User: Which surface does this minibinder cover on its target, a bacterial DUF5655 domain-containing protein?

Target: MADEFAKMGESLRAKTGKGLDEWVATARRAGIAGHMALVNHLKSEHGLGHGYANMIVHAANASSSLSQDDDALVQAAFDGAKAHWRPLYDRFAALVQGFGNDVELAPKKGYVSFRRKKQFALLMPSTKDRFDIGLALKGEAPTGKLELAGSWNAMVSHRIRINAGEEPGDDVTGWLRAAYDRAG

Starting binder: SKKARNARQERDMLEGLLSNTNSMIAYTEKNARDSPDGQAMLAELFDVRAMARAAMEEHRRRNGE

The predicted pose of the binder on its target:
Amino acid sequence: MADEFAKMGESLRAKTGKGLDEWVATARRAGIAGHMALVNHLKSEHGLGHGYANMIVHAANASSSLSQDDDALVQAAFDGAKAHWRPLYDRFAALVQGFGNDVELAPKKGYVSFRRKKQFALLMPSTKDRFDIGLALKGEAPTGKLELAGSWNAMVSHRIRINAGEEPGDDVTGWLRAAYDRAG
Amino acid sequence: SKKARNARQERDMLEGLLSNTNSMIAYTEKNARDSPDGQAMLAELFDVRAMARAAMEEHRRRNGE
């Protein structure tokens, strides 16, 4: 790994001020278990963007079992019959993180929470046939795919249900953006 | 062997990074390209992809792949 990582380290140093080995050491010294928690730490405490932070945590985890709790939670949520939801989750997670560098991902048992000062969205592969997006949009009138959450989840005001085989429309992006904006 | 195991682990890490990075690029280009935050994300993702591709090419050269 030395030469490949050394070249990656040189480019990363030019962009961020530290090489990959230095960033990996920094990440490991934080003592934070879990991929997403460590990514969020690097973003908040060291001012890194998501792309570089994700790369650093990938490298830090290449030979360590101690940093697997968040990866294990995400993997478990998208295991077995639910594995087919992972590309959709990756697309929405990338979209939401593109809204701002203050987005924190908090994997939970069975879903992933997205936070600024407070939770504004969650992404949940609820069944093999349904993917749920929870949104903090209290006061917004339900319309189209945007439903009141009702008794489904007390932590969000609204839900979008995506059935297997369904392609989500651009209106989902707009609602995710509105929830992000309100949590600021 | 330890040498072969280390080479496989390095390839697996680089392949995973490339796969994840390409997915994030495709989605960001489709859905957030025109926003300042989307452009900043794309710039980082392109740089990560370039670094990972160079590392993979060097890995292949060193290991006869």

Expert: Its two helices cover a mostly helical surface, with the target's Phe5, Met8, Tyr52 and Met55 forming a hydrophobic patch and its Glu4, His50, Asn54 and His58 adding polar groups. All structures and binding outcomes here are computed, not measured. The starting binder is the parent sequence until a better candidate replaces it.

User: Do K30V and D37Y together push affinity up or down?

Expert: Neither direction, the predictions suggest. Neither binder position makes steady contact with the target before or after, which may be why both can give up their charge. The parent sequence stays.

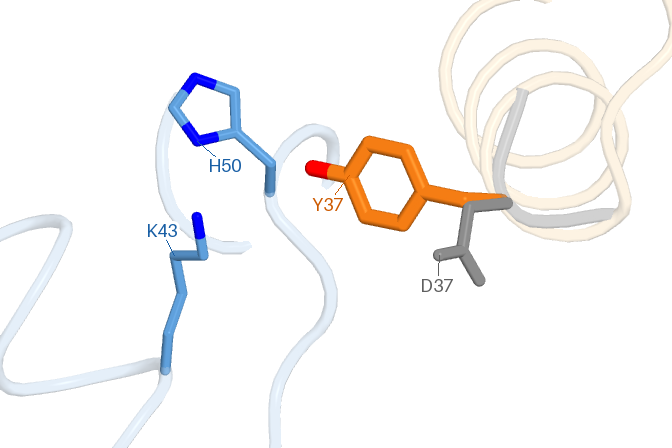
D37Y is shown near target Lys43 and His50, with the old side chain gray, the new one orange and target residues blue. Only one of the repeated predictions is pictured each time, with dashes for its possible hydrogen bonds; the text counts only contacts that most of the models share.

User: Does R62K impair binding to the target?

Expert: No; predicted binding is left intact. Binder Arg62 forms a salt bridge with target Glu4, while lysine pairs with neighboring Asp3. The pose shifts, and binder Glu10 leaves target Glu4. One acidic partner seems as useful as the other, and the substitution is not adopted.

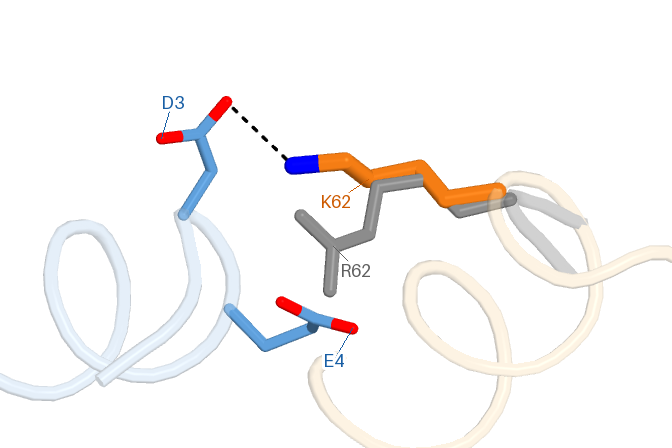
R62K is shown with target Asp3 and Glu4.

User: Does V48M weaken or strengthen the association?

Expert: It weakens the predicted association greatly. Binder Val48, in the second helix, rests against target Tyr52 and Met55, and with methionine no reliable pose emerges. The longer side chain probably overfills a space suited to compact valine.

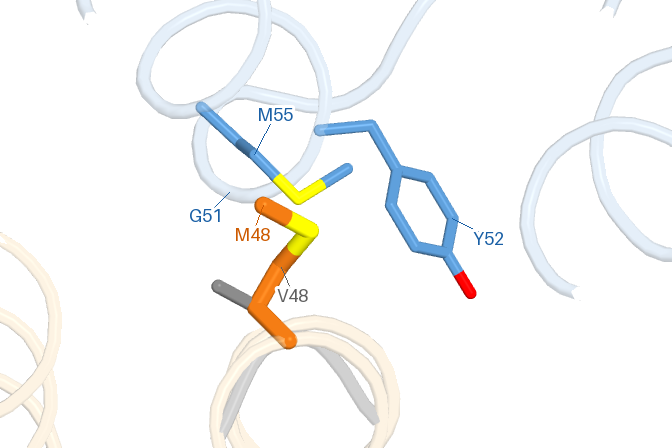
V48M is overlaid on the parent pose beside target Gly51, Tyr52 and Met55.

User: Tell me whether R62N affects binding.

Expert: It doesn't appear to in the predictions, so the parent sequence stays. The pose shifts, and binder Asn62 only grazes target Glu4, where arginine makes a salt bridge. That charge pair seems dispensable here.

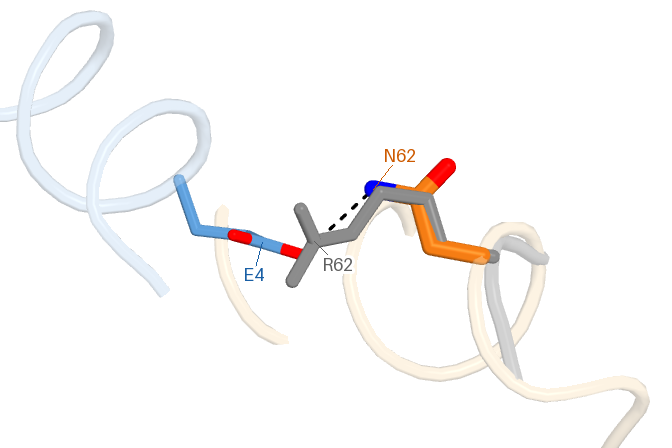
R62N is shown beside target Glu4.

User: In your view, does Q9I push affinity up or down?

Expert: Up, by a large predicted margin. Binder Gln9, in the first helix, hardly reaches target Met1, whereas isoleucine settles against target Ala62, Ser65 and Leu66 in a shifted pose. Binder Arg5 gains a hydrogen bond to the target's Ser65 backbone, binder Asn6 meets target Leu66, and binder Asp47 bonds to target Ser11, while binder Glu10 leaves target Glu4. A branched hydrophobic side chain plausibly anchors this end of the helix on a largely nonpolar patch. This candidate becomes the parent sequence.

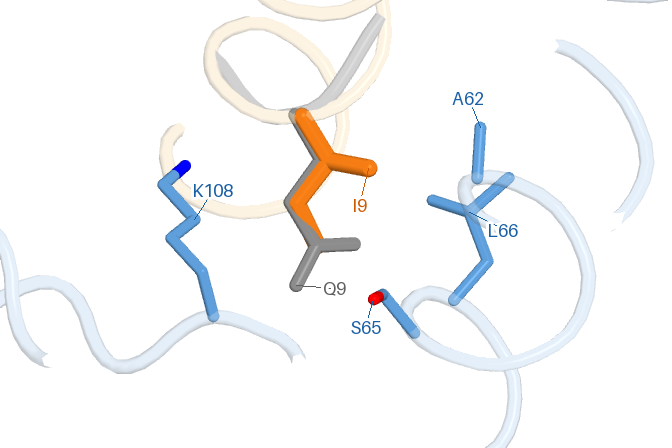
Q9I is shown with target Ala62, Ser65, Leu66 and Lys108.

User: Does R5V impair binding?

Expert: Yes, predicted binding is severely impaired. Valine cannot replace the hydrogen bond from binder Arg5 to the target's Ser65 backbone and finds no steady contact. The pose shifts, and binder Asn6 and Ile9 both lose target Leu66, suggesting that arginine helps seat this whole stretch.

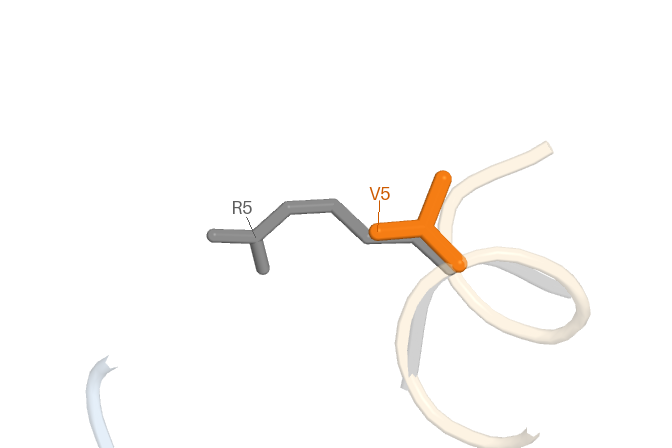
R5V is shown with no target residue close enough to draw.

User: Does M13L weaken or strengthen the association?

Expert: It weakens it, as modelled. In the binder's first helix, methionine and leucine both lie against target Phe5, His58, Ala59 and Ala62. Binder Leu14 gains target Phe5, and binder Asp47 loses its bond to target Ser11. These contacts don't clearly explain the decline, though flexible methionine may fit better than branched leucine.

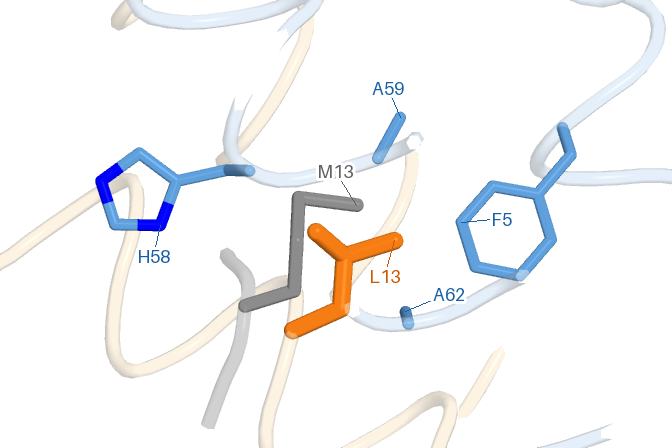
M13L is shown among target Phe5, His58, Ala59 and Ala62.

User: Tell me whether L17F with E44K affects binding.

Expert: It seems to: predicted binding weakens sharply. In the parent sequence, Leu17 touches target Met55 and His58, while binder Glu44 hydrogen-bonds to the backbone of target Gly51 and Tyr52. The candidate has no dependable pose. Phenylalanine may crowd its site, and lysine cannot accept bonds from backbone amides, but the effects can't be separated.

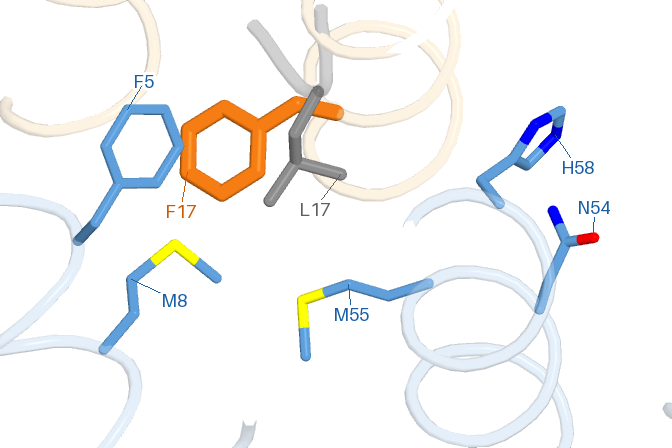
L17F is shown with target Phe5, Met8, Asn54, Met55 and His58.

User: Which way do I9N and L17T together push affinity?

Expert: Down, and steeply, in the predictions. No convincing pose remains. Binder Ile9 normally covers target Ala62, Ser65 and Leu66, and binder Leu17 covers target Met55 and His58. More polar side chains probably bury these surfaces poorly, though either substitution could dominate.

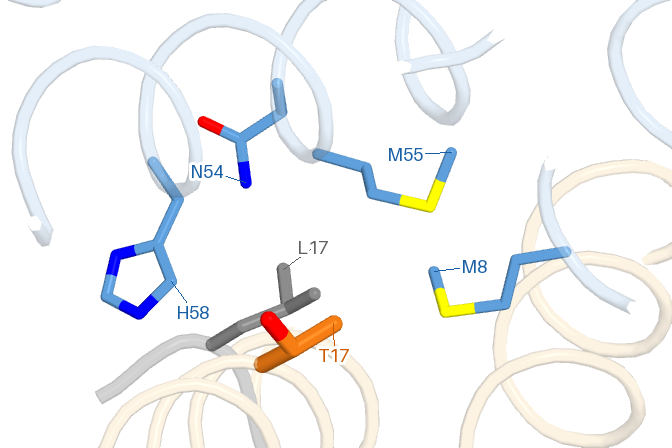
L17T is shown with target Met8, Asn54, Met55 and His58.

User: Does M51L with A55N impair binding?

Expert: Yes, computed binding is badly impaired. Binder Met51 spans target Met8, Ser11, Tyr52 and Met55, while leucine keeps only Met8 and Ser11. Binder position 55 keeps target Met8 but loses Glu4. Binder Asp47 also loses contacts, although binder Glu44 gains some. Leucine's branching or polar asparagine beside target Met8 could be responsible.

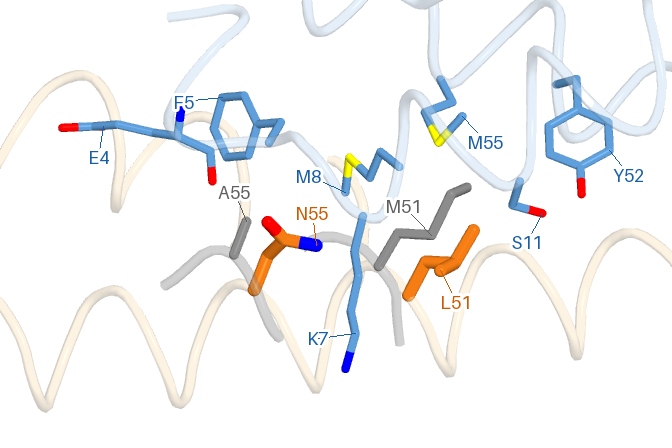
M51L and A55N are shown with target Glu4, Met8, Ser11, Tyr52 and Met55.

User: Does I9Y with D47Y weaken or strengthen the association?

Expert: It is predicted to weaken it greatly, leaving no trustworthy pose. Tyrosine may be too bulky where binder Ile9 meets target Ala62, Ser65 and Leu66, or where binder Asp47 hydrogen-bonds to target Ser11 and Tyr52, or in both places.

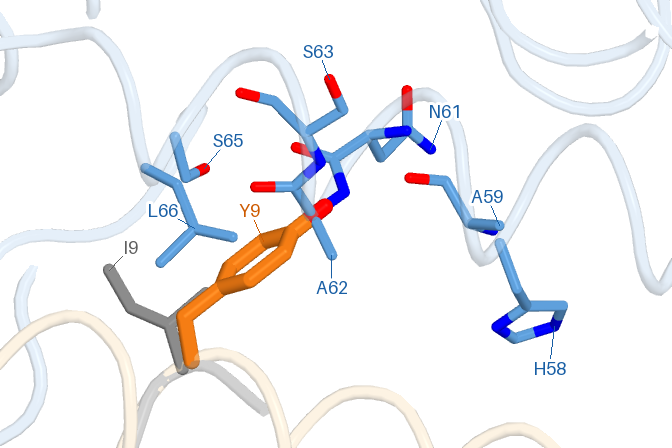
I9Y is overlaid on the parent pose near target Ala62, Ser65 and Leu66.

User: Tell me whether R5L with M13S affects binding.

Expert: It seems to: modelled binding is much weaker. Binder Leu5 lacks arginine's bond to the target's Ser65 backbone and merely brushes target Asp69. Binder Ser13 only skims target His58 and Ala62, giving up methionine's reach to Phe5 and Ala59, and binder Ile9 loses target Ser65. Both substitutions plausibly hurt, given R5V and M13L.

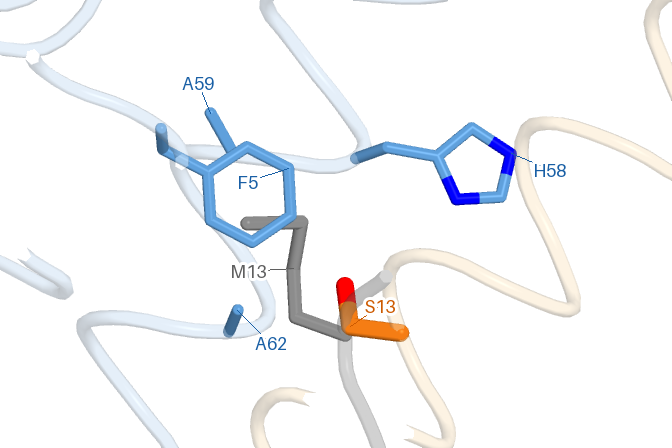
M13S is shown with target Phe5, His58, Ala59 and Ala62.

User: Would you expect N20S with E44L to move affinity up or down?

Expert: Far down, by prediction. The candidate cannot be placed reliably. Serine may be too short to keep binder Asn20's hydrogen bond to target Asn54, and leucine's side chain cannot bond to the target's Gly51 and Tyr52 backbone as binder Glu44 does. Neither loss is isolated.

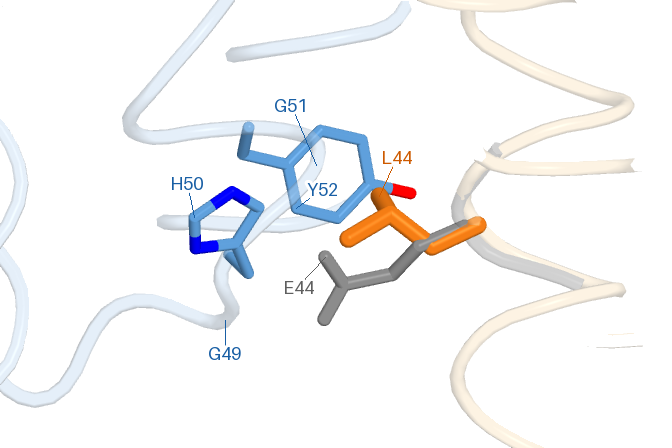
E44L is overlaid on the parent pose beside target Gly49, His50, Gly51 and Tyr52.

User: Does D47L with E58S impair binding?

Expert: Yes, heavily in the predictions, with no credible pose. Leucine removes the group through which binder Asp47 bonds to target Ser11 and Tyr52. Serine removes binder Glu58's negative charge near target Asp3, which might ease repulsion, but it also favors helices less. Which substitution does the damage is unresolved.

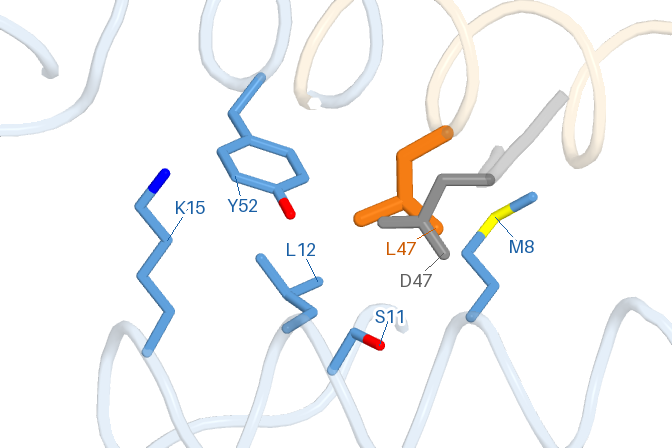
D47L is shown with target Met8, Ser11, Leu12, Lys15 and Tyr52.

User: Does I9A weaken or strengthen the association?

Expert: It weakens the computed association greatly. Alanine keeps target Leu66 but misses Ala62 and Ser65. Binder Arg5 loses its bond to target Ser65, binder Asn6 leaves target Leu66, and binder Val48 leaves target Gly51. Being nonpolar is apparently not enough here: the side chain also needs bulk.

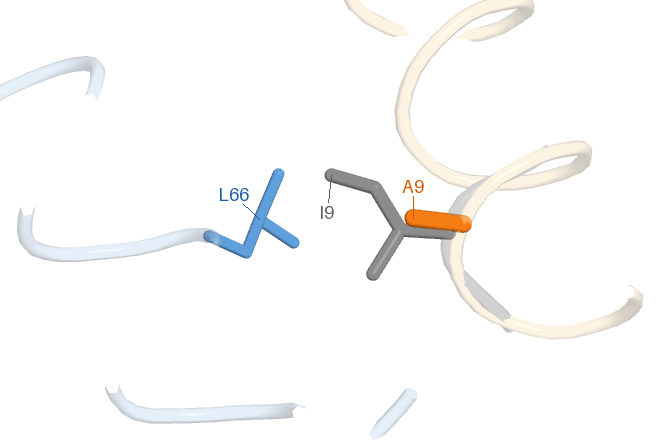
I9A is shown beside target Leu66.

User: Tell me whether R11E with G16N affects binding.

Expert: It doesn't appear to, as modelled. Binder position 11 has no steady target contact with either charge, and position 16 only grazes target His58 either way. Binder His59 gains a hydrogen bond to target Glu4 without evident benefit, so the parent sequence stays.

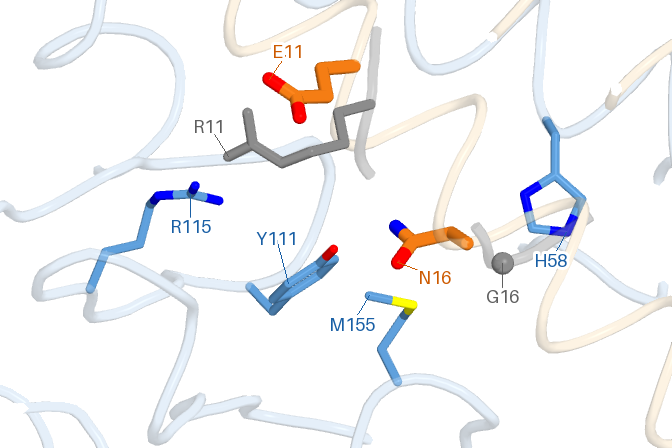
G16N and R11E are shown with target His58, Tyr111, Arg115 and Met155.

User: In your opinion, do N20D and R62K push affinity up or down?

Expert: Up, according to the predictions. Binder Asp20 keeps asparagine's hydrogen bond to target Asn54 and adds one to His58, a suitable partner for a carboxylate. Binder Lys62 forms a salt bridge with target Glu4, where the parent's arginine rests on target Asp3. Binder Glu10 and Leu14 gain target Phe5, and binder Asp12 meets target Lys108, while binder Asp47 and Ala55 lose some contact. R62K alone changes little in the starting binder, which hints at Asp20, but the background differs. Both substitutions enter the parent sequence.

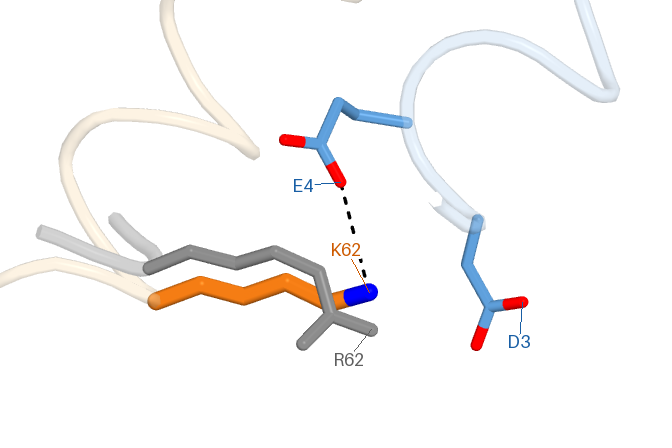
R62K is shown beside target Asp3 and Glu4.

User: Does E10I with M51A impair binding?

Expert: No, it improves predicted binding. Binder Ile10 keeps contact with target Phe5 and removes a negative charge near target Glu4. Binder Ala51 keeps only target Met8, giving up Ser11, Tyr52 and Met55. Binder Leu14 gains target Met8 and binder Ala54 gains target Lys7, while binder Met13 loses target Ala59 and binder Asp47 loses its bond to target Tyr52. Less repulsion, a closer fit around alanine, or both may explain the gain. Both substitutions are carried forward.

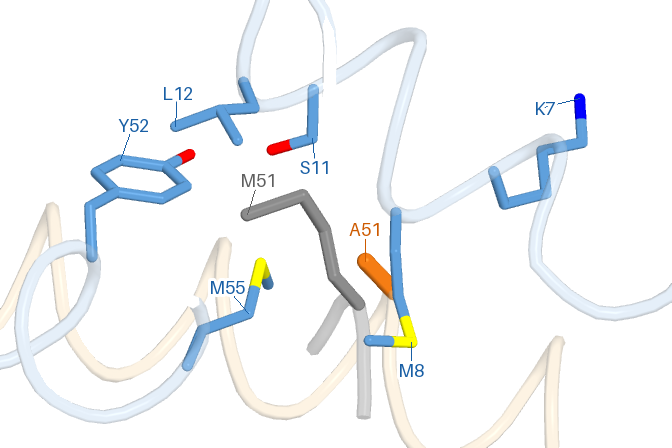
M51A is shown with target Lys7, Met8, Ser11, Tyr52 and Met55.

User: Which candidate is best overall?

Expert: The one combining Q9I, E10I, N20D, M51A and R62K. It is predicted to bind far better than the starting binder, with a confidently modelled interface.

Its sequence: SKKARNARIIRDMLEGLLSDTNSMIAYTEKNARDSPDGQAMLAELFDVRAAARAAMEEHRRKNGE

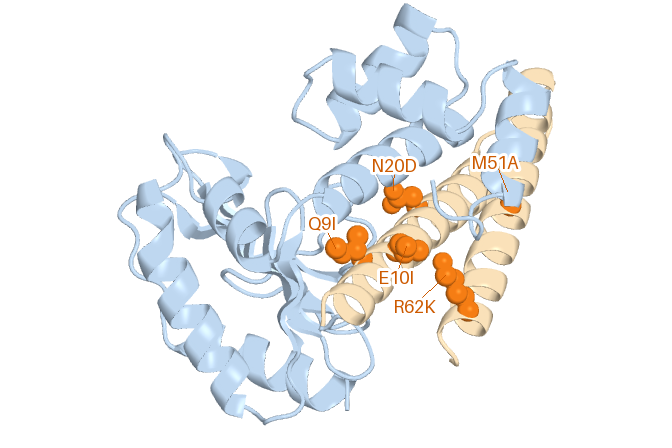
The whole complex is shown with the target pale blue, the binder pale orange and side chains that differ from the start as orange spheres.

User: What does this target want from a binder?

Expert: The predictions favor a well-fitted hydrophobic face on the binder's first helix. The clearest evidence supports Ile9 against target Ala62, Ser65 and Leu66, Met13 against target Phe5 and His58, and a flanking Arg5 bonding to the target's Ser65 backbone. Binder Ile10, Leu14 and Leu17 extend that face, and Asp20 bonds to target Asn54 and His58, although their separate contributions are unknown.

On the second helix, the predictions favor compact Val48 against target Tyr52 and Met55. Paired substitutions also point to keeping binder Glu44 at the target's Gly51 and Tyr52 backbone, and to alanines at binder positions 51 and 55 beside target Met8. Binder Lys62 complements target Asp3 and Glu4, though that position seems tolerant.

They argue against shrinking binder Ile9, replacing Arg5 or Met13, and lengthening Val48. More tentatively, they disfavor polar or aromatic side chains at binder positions 9 and 17, and bulky hydrophobic ones at 47.